Q: The target is spore protein SP21 from Myxococcota: MSTQTSPQSTPASKTVVHPLVDVLESDSEFLLVADLPGVNKDALGITVNGGQLELEAETETLDYRRSFALGDDVDLDAVEAKLEFGVLEVHLPKRAEAQVRKVPIKG

The starting nanobody, numbered sequentially like the target, is: QLQLQESGPGLVKPSETLSLTCTVSGGGSVSGGSFWGWIRQPPGKGLEWIGDIFRSIFISYNPSLENRVTISVDTSKNQFSLKLSSVTAADTAVYYCARFLASSYDADGFDVRGQGTLVTVSS

Predicted structure:
């Protein structure tokens, strides 16, 4: 009698893909952009923990994964994400002290 | 013309830290809106993406190396750097610095690359 008592570890059934990410910048925020074709909002996870931004998303056949360490200039509590037409936008507002402050001139 | 030039020691002892600098000249800025990064090619093997950095704000590392790698930017010298700790003979490779148009784990995703520098890990 032989029994397989090892965990029923199955290989991942989906190919892991690390999506290409671009960054755009305005005066007040950074915008990360990634193409995630085939991903529904229900299958998308964006987390920020300990200064790490982690993206996990899946389709029927693919697992999308990306991770970034974030610098001190990002307001981590204000990060928001939007997925439309297979395009992920992650809005990362700048901290107030990282934004250019115009000094008033009195006189 | 934008140019990237690697510099640093060509010989590193096992267990020590490999340290390289990339100097950006000819019309590029490390504080600009590009990803700056490192790739390597071990002898007889393909290119391997090490990591990239966008203005000290977004840093992404190859998961197989992330415990040992640090990439940083020095805007005052228009340079970015690679440190790889606890090296072994498996880290012997030609190292290239590069500019990437976007961040991906693809070592071929650069639009500009340096000439490369051989780093040998040996006693």
């Amino acid at each position: 009698m032989s029994t397989q008592t090892s965990p029923q570890s199955t290989p991942a059934s989906k190919t892991v893909v690390h999506p290409l990410v671009d960054v755009l910048e305005s005066d007040s925020e950074f915008l990360l952009v990634a193409d995630l074709p085939g991903v529904n909002k229900d299958a998308l996870g964006i987390t920020v923990n300990g200064g790490q931004l982690e993206l996990e998303a899946e389709t029927e056949t693919l697992d999308y994964r990306r991770s970034f360490a974030l610098g001190d200039d990002v307001d981590l509590d204000a990060v928001e994400a939007k997925l439309e037409f297979g395009v992920l936008e992650v809005h990362l507002p700048k901290r107030a002290e990282a934004q250019v402050r115009k000094v008033p001139i009195k006189g | 013309q934008l140019q990237l030039q690697e510099s640093g020691p060509g010989l590193v002892k096992p267990s020590e830290t490999l340290s390289l600098t990339c100097t950006v000249s000819g019309g590029g800025s490390v504080s600009g809106g590009s990803f700056w990064g490192w790739i390597r090619q071990p002898p007889g093997k393909g290119l391997e993406w090490i990591g990239d950095i966008f203005r000290s704000i977004f840093i992404s590392y190859n998961p197989s190396l992330e415990n040992r790698v640090t990439i940083s930017v020095d805007t005052s010298k228009n340079q970015f750097s690679l440190k790889l700790s606890s090296v072994t003979a498996a880290d012997t490779a030609v190292y290239y610095c590069a500019r990437f148009l976007a961040s991906s784990y693809d070592a071929d995703g650069f639009d500009v690359r340096g000439q490369g520098t051989l780093v040998t890990v040996s006693s």

A: Every structure and verdict on binding here is a prediction from a modelled interface, not a measurement.

Q: The first trial is F35K, in the binder's CDR1, where F35 rests against the target's V23. What happens?

A: It ranks far worse, with no reliable placement on the target. Lysine probably brings an unwelcome charge to a hydrophobic contact. The starting design remains the template, the best design so far, on which each trial builds.

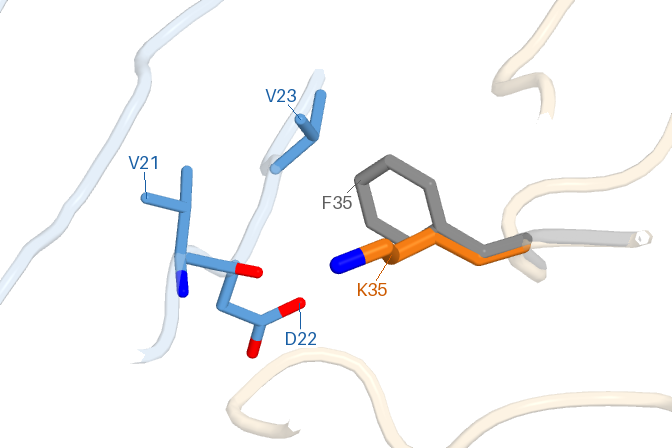
F35K overlaid on the template's pose near target V21, D22 and V23, with the old side chain gray, the new one orange and target residues blue. The close-ups each come from a single predicted structure, whose polar contacts are dashed; the discussion ignores those that don't recur across predictions.

Q: What about S56L+S60M in CDR2? S56 grazes target G71, while S60 hydrogen-bonds to target R66 and the S67 backbone and lies against F68.

A: The pair is predicted to be very damaging, and no dependable complex emerges. Losing the S60 hydroxyl is a plausible cause, though the swaps are not separated.

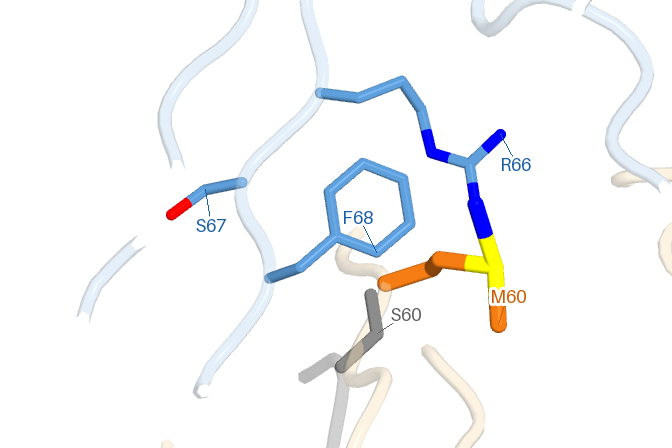
S60M beside target R66, S67 and F68.

Q: In CDR3, S104 leans on target L20. How does S104N fare?

A: It ranks worse. Asparagine still meets L20, but the binder's neighbouring S103 loses contact with target F68, suggesting that the larger side chain nudges the loop.

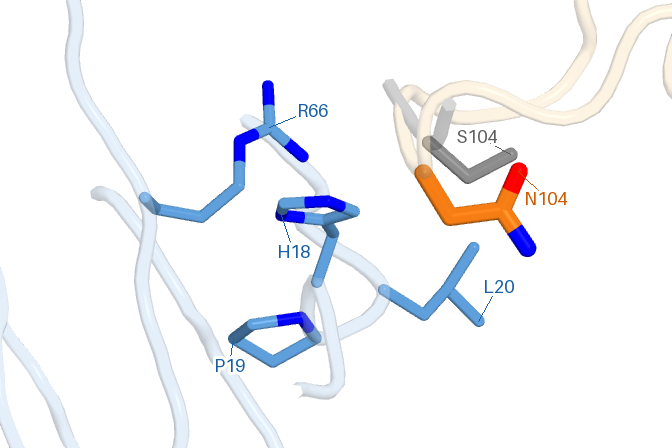
S104N with target H18, P19, L20 and R66.

Q: And I57V? This CDR2 isoleucine touches target F30 and shares a backbone hydrogen bond with target G71.

A: That ranks better and becomes the template. Valine keeps both interactions, and binder R55 now nestles against its salt-bridge partner, target E25. Trimming one carbon may let the loop settle more comfortably.

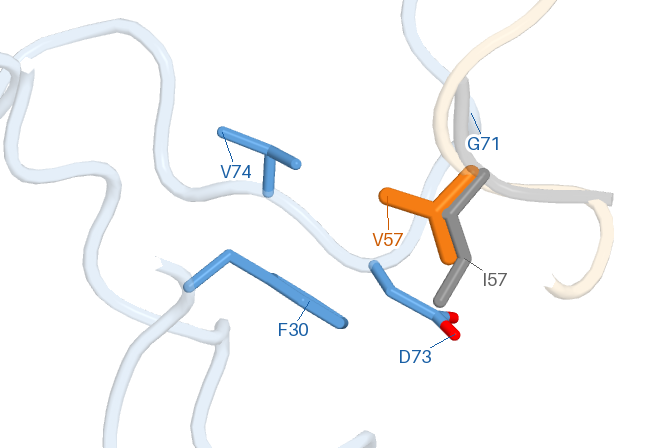
I57V among target F30, G71, D73 and V74.

Q: Next is S103L+S104W. S103 pairs backbones with target V21, hydrogen-bonds to target R66 through both backbone and side chain, and touches F68. S104 contacts target L20.

A: The result is far worse than the template, without a credible binding pose. Two bulky side chains probably crowd a loop that runs close to the target, though either could be responsible.

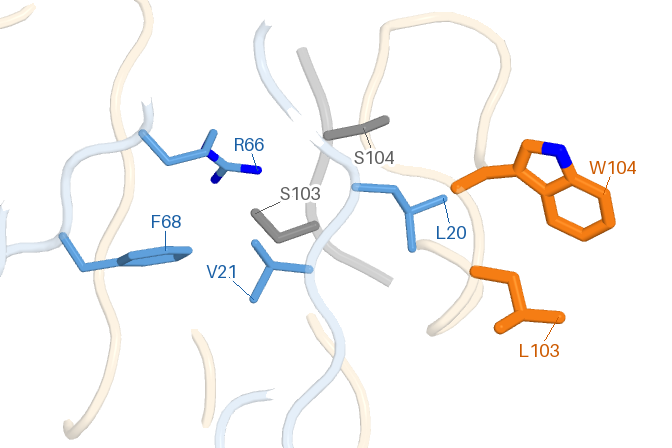
S103L+S104W overlaid on the template's pose, with target L20, V21, R66 and F68.

Q: What does S56V+Y105E do? S56 brushes target G71, and Y105 in CDR3 lies against target H18 and R66.

A: It is predicted to be very damaging. V56 still only brushes G71, while E105 keeps both contacts, adding a hydrogen bond to H18 and a salt bridge to R66. These contacts do not explain the drop, although the lost aromatic ring may matter.

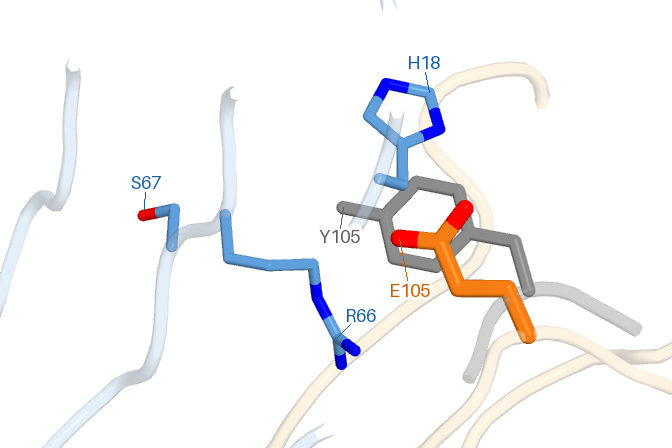
Y105E beside target H18, R66 and S67.

Q: L101 in CDR3 only just reaches target D22. What comes of L101Y?

A: The swap is predicted to be tolerated, ranking about level, so the template stays. Tyrosine finds no lasting contact, which suggests this side chain contributes little to the interface.

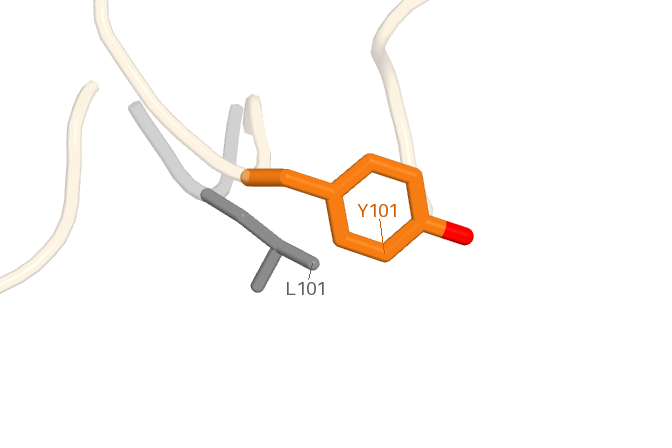
L101Y, with no target residue near enough to draw.

Q: How about V57W, where valine touches target F30 and pairs backbones with G71?

A: It ranks far worse, and the binder's position becomes uncertain. Since valine also outranks isoleucine, the likely reading is that room here is limited.

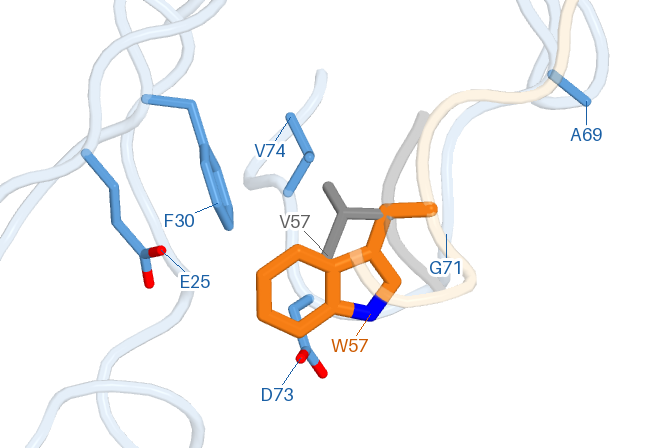
V57W with target E25, F30, A69, G71, D73 and V74.

Q: S60D replaces the serine that bonds to target R66 and the S67 backbone and touches F68. How does it rank?

A: Far worse. Aspartate forms a salt bridge with R66 and still touches F68, but the bond to S67 is gone. Burying a charge beside a phenyl ring may cost more than the salt bridge repays.

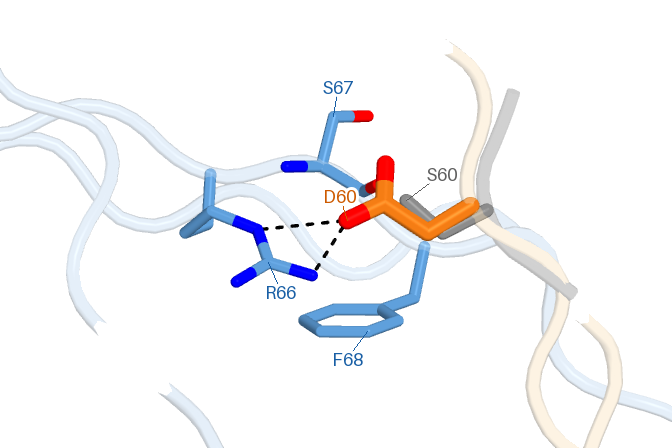
S60D beside target R66, S67 and F68.

Q: F54 in CDR2 sits against target V23 and F30. What about F54Y?

A: This swap is predicted to be advantageous and joins I57V in the template. The ring keeps both contacts, and its new hydroxyl hydrogen-bonds to target E25. The gain likely comes from adding a polar bond without giving up hydrophobic contact.

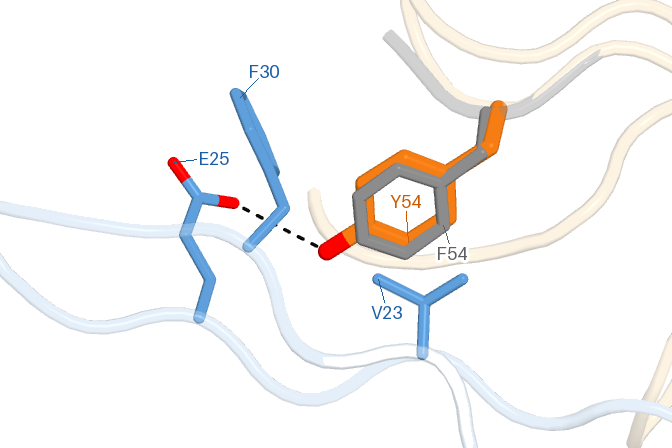
F54Y with target V23, E25 and F30.

Q: Then comes V57M+S103A. V57 meets target F30 and G71, while S103 bonds to target V21 and R66 and touches F68.

A: Together they rank far worse. Methionine keeps valine's interactions and spreads onto target G71 and D73, while alanine loses the side-chain bond to R66. Binder Y54 also loses target F30, and binder S60 loses F68. The missing hydroxyl, crowding at 57, or both could be to blame.

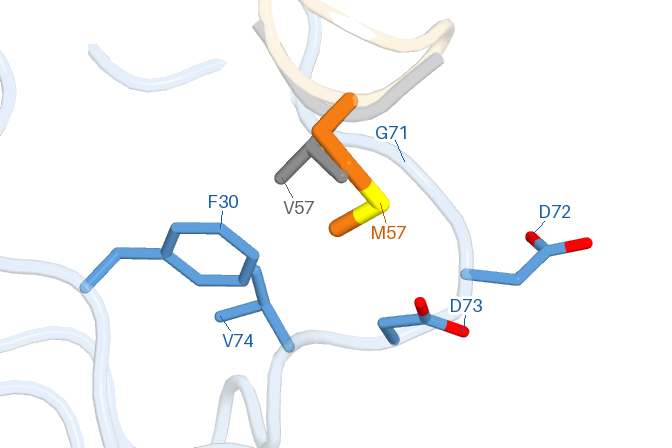
V57M among target F30, G71, D72, D73 and V74.

Q: What of S60T+S103R? Both serines hydrogen-bond to target R66 and touch F68.

A: The prediction is heavy damage, with no convincing docked arrangement. A long, positive side chain beside R66 could bring crowding and repulsion, but threonine's share is unknown.

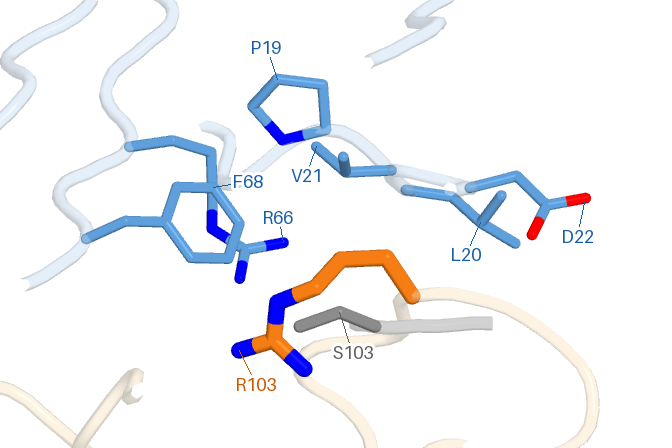
S103R overlaid on the template's pose, with target P19, L20, V21, D22, R66 and F68.

Q: And S60I alone, at that serine contacting target R66, S67 and F68?

A: It ranks far worse. Isoleucine touches F68 but makes neither of serine's hydrogen bonds, and binder S103 loses its own F68 contact. Hydrophobic bulk seems a poor substitute for the hydroxyl.

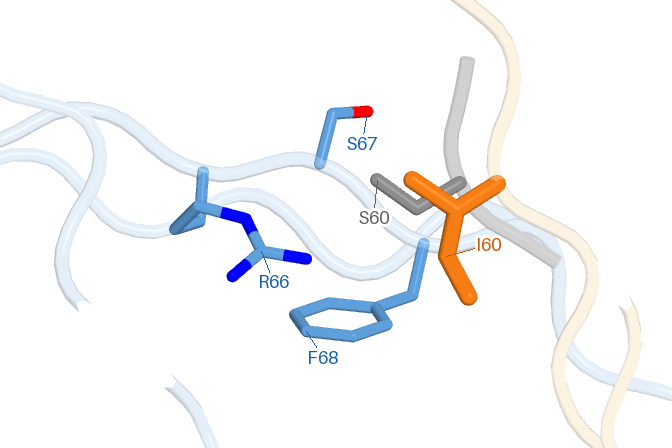
S60I beside target R66, S67 and F68.

Q: How does F35W+I59T do? F35 rests on target V23, and I59 in CDR2 pairs backbones with target A69.

A: It ranks better, and both swaps enter the template. Tryptophan reaches target F68 as well as V23, and threonine keeps the backbone bond, although binder S60 loses its bond to target S67. The broader ring may cover the hydrophobic patch more fully, but neither swap can be credited alone.

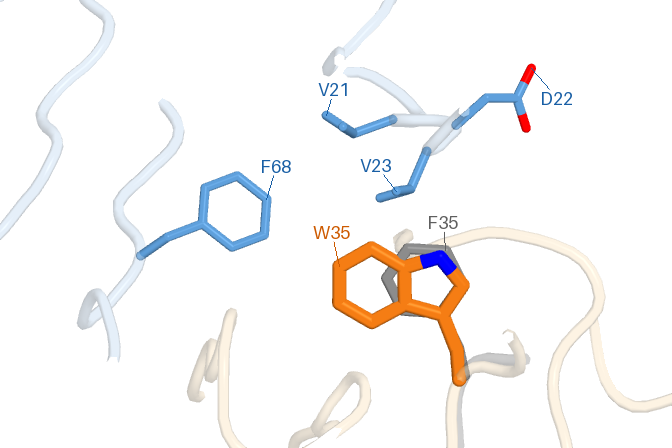
F35W with target V21, D22, V23 and F68.

Q: What happens with S103E, given the serine's bonds to target V21 and R66 and its contact with F68?

A: It is predicted to be very damaging. Glutamate keeps the V21 backbone bond and forms a salt bridge with R66, but gives up serine's R66 hydrogen bonds and F68 contact. Binder S60 also loses R66 while regaining target S67. The longer side chain probably disrupts the network around the arginine.

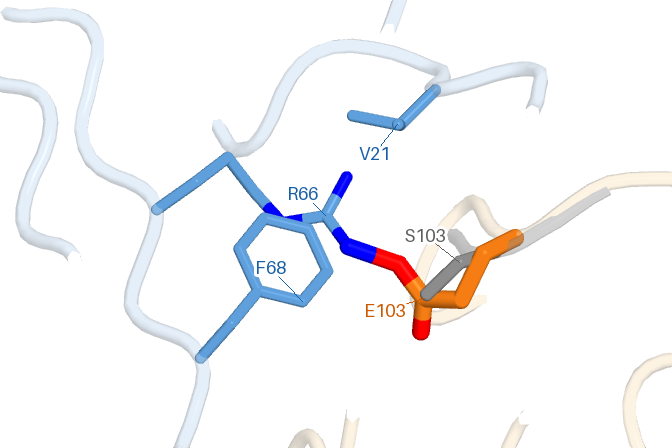
S103E beside target V21, R66 and F68.

Q: Next is Y54I+T59F. Y54 touches target V23 and F30 and bonds to E25, and T59 pairs backbones with target A69.

A: This ranks worse. Isoleucine keeps only V23, while phenylalanine retains the backbone bond and also lies against A69. Binder W35 gains target V21 and binder R55 gains target V23, but in CDR3, A102 loses target L20 and S103 loses target V21 and F68. Removing the tyrosine may shift the whole binder, though F59 could contribute.

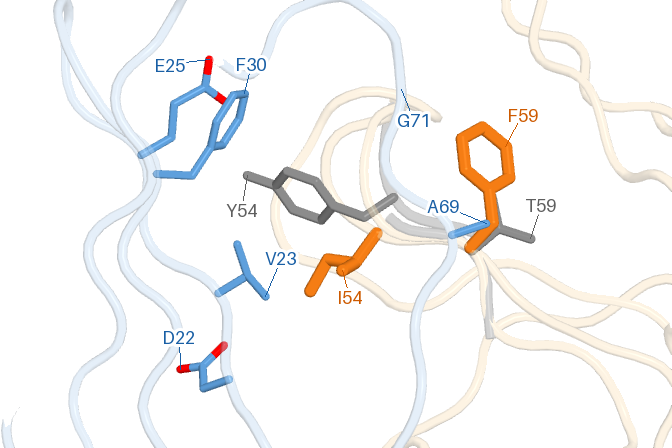
Y54I+T59F with target D22, V23, E25, F30, A69 and G71.

Q: What about S103W, replacing the serine set among target V21, R66 and F68?

A: The design ranks far worse and has no trustworthy pose. As a lone swap, it supports the idea that this site cannot house a large side chain.

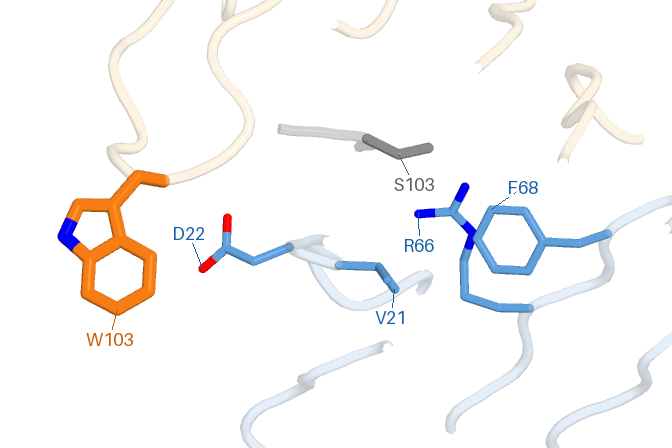
S103W overlaid on the template's pose, with target V21, D22, R66 and F68.

Q: And S56N+A102G? S56 skims target G71, and A102 in CDR3 rests on target L20.

A: The pair is predicted to be tolerated, ranking about the same, and the template is unchanged. Asparagine skims target G71 and D73, glycine only grazes target L20, V21 and D22, and binder S103 loses F68. These light contacts apparently matter little here.

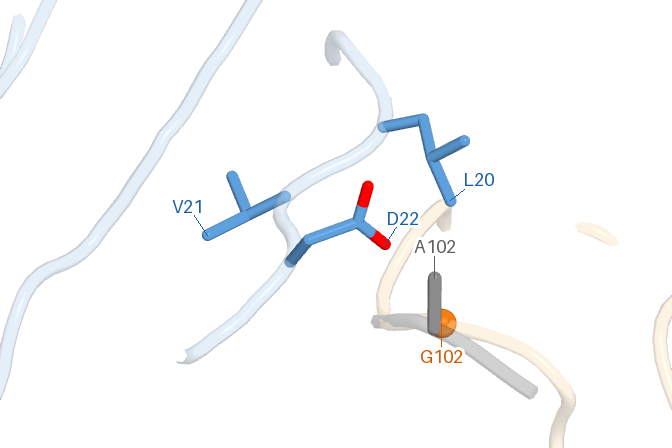
A102G near target L20, V21 and D22.

Q: How does S60Y+L101R fare? S60 bonds to target R66 and touches F68, while L101 hardly reaches target D22.

A: It ranks far worse, with no well-defined complex. Tyrosine at 60 is the likelier culprit, given the other swaps there, but arginine's effect is not isolated.

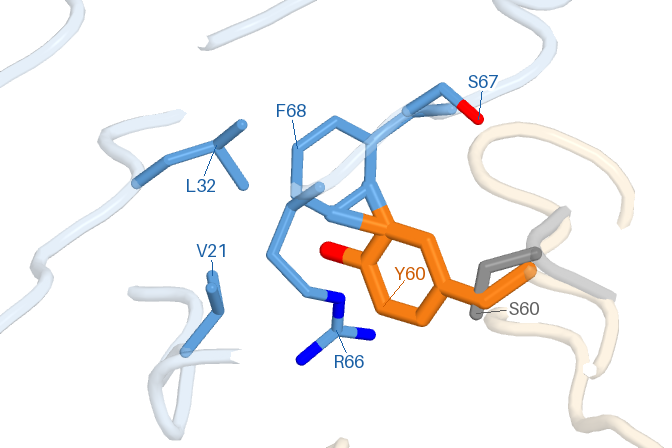
S60Y with target V21, L32, R66, S67 and F68.

Q: Which design comes out best overall?

A: The one carrying F35W+F54Y+I57V+I59T, which ranks far better than the start and has a confidently predicted interface: QLQLQESGPGLVKPSETLSLTCTVSGGGSVSGGSWWGWIRQPPGKGLEWIGDIYRSVFTSYNPSLENRVTISVDTSKNQFSLKLSSVTAADTAVYYCARFLASSYDADGFDVRGQGTLVTVSS

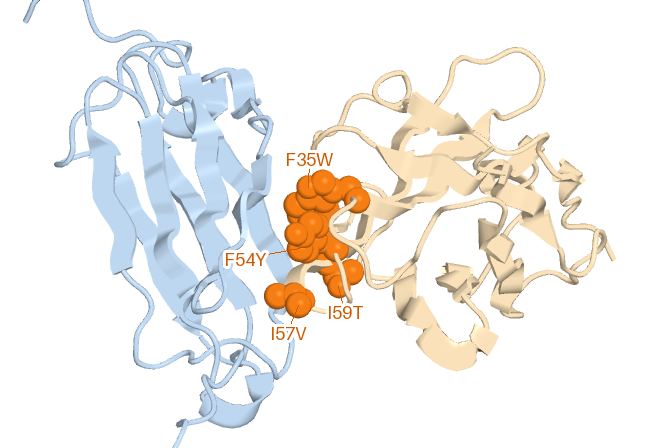
The whole final complex, with the target pale blue, the binder pale orange and side chains that differ from the start as orange spheres.

Q: So what does this target want from a binder?

A: The predictions favor aromatic cover for its hydrophobic strands. Binder W35 spans target V23 and F68, and Y54 covers target V23 and F30 while bonding to E25. Binder F58 lies across target V23, F30, L32, L70 and L92, and R55 forms a salt bridge with target E25, though neither position is varied.

They also favor a close backbone fit, with binder 57, 59 and 103 bonding to target G71, A69 and V21. Compact valine suits 57, and serines at 60 and 103 offer small hydroxyls to target R66. Serine at 104 and, less certainly, tyrosine at 105 look worth keeping, while 56, 101 and 102 appear to allow some change.

The changes to avoid, by these predictions, are lysine at 35, bulk at 57, and bulk or charge at 60 and 103. Every design that adds a salt bridge to target R66 ranks far worse, so that arginine seems best met by small, neutral hydrogen-bonding side chains.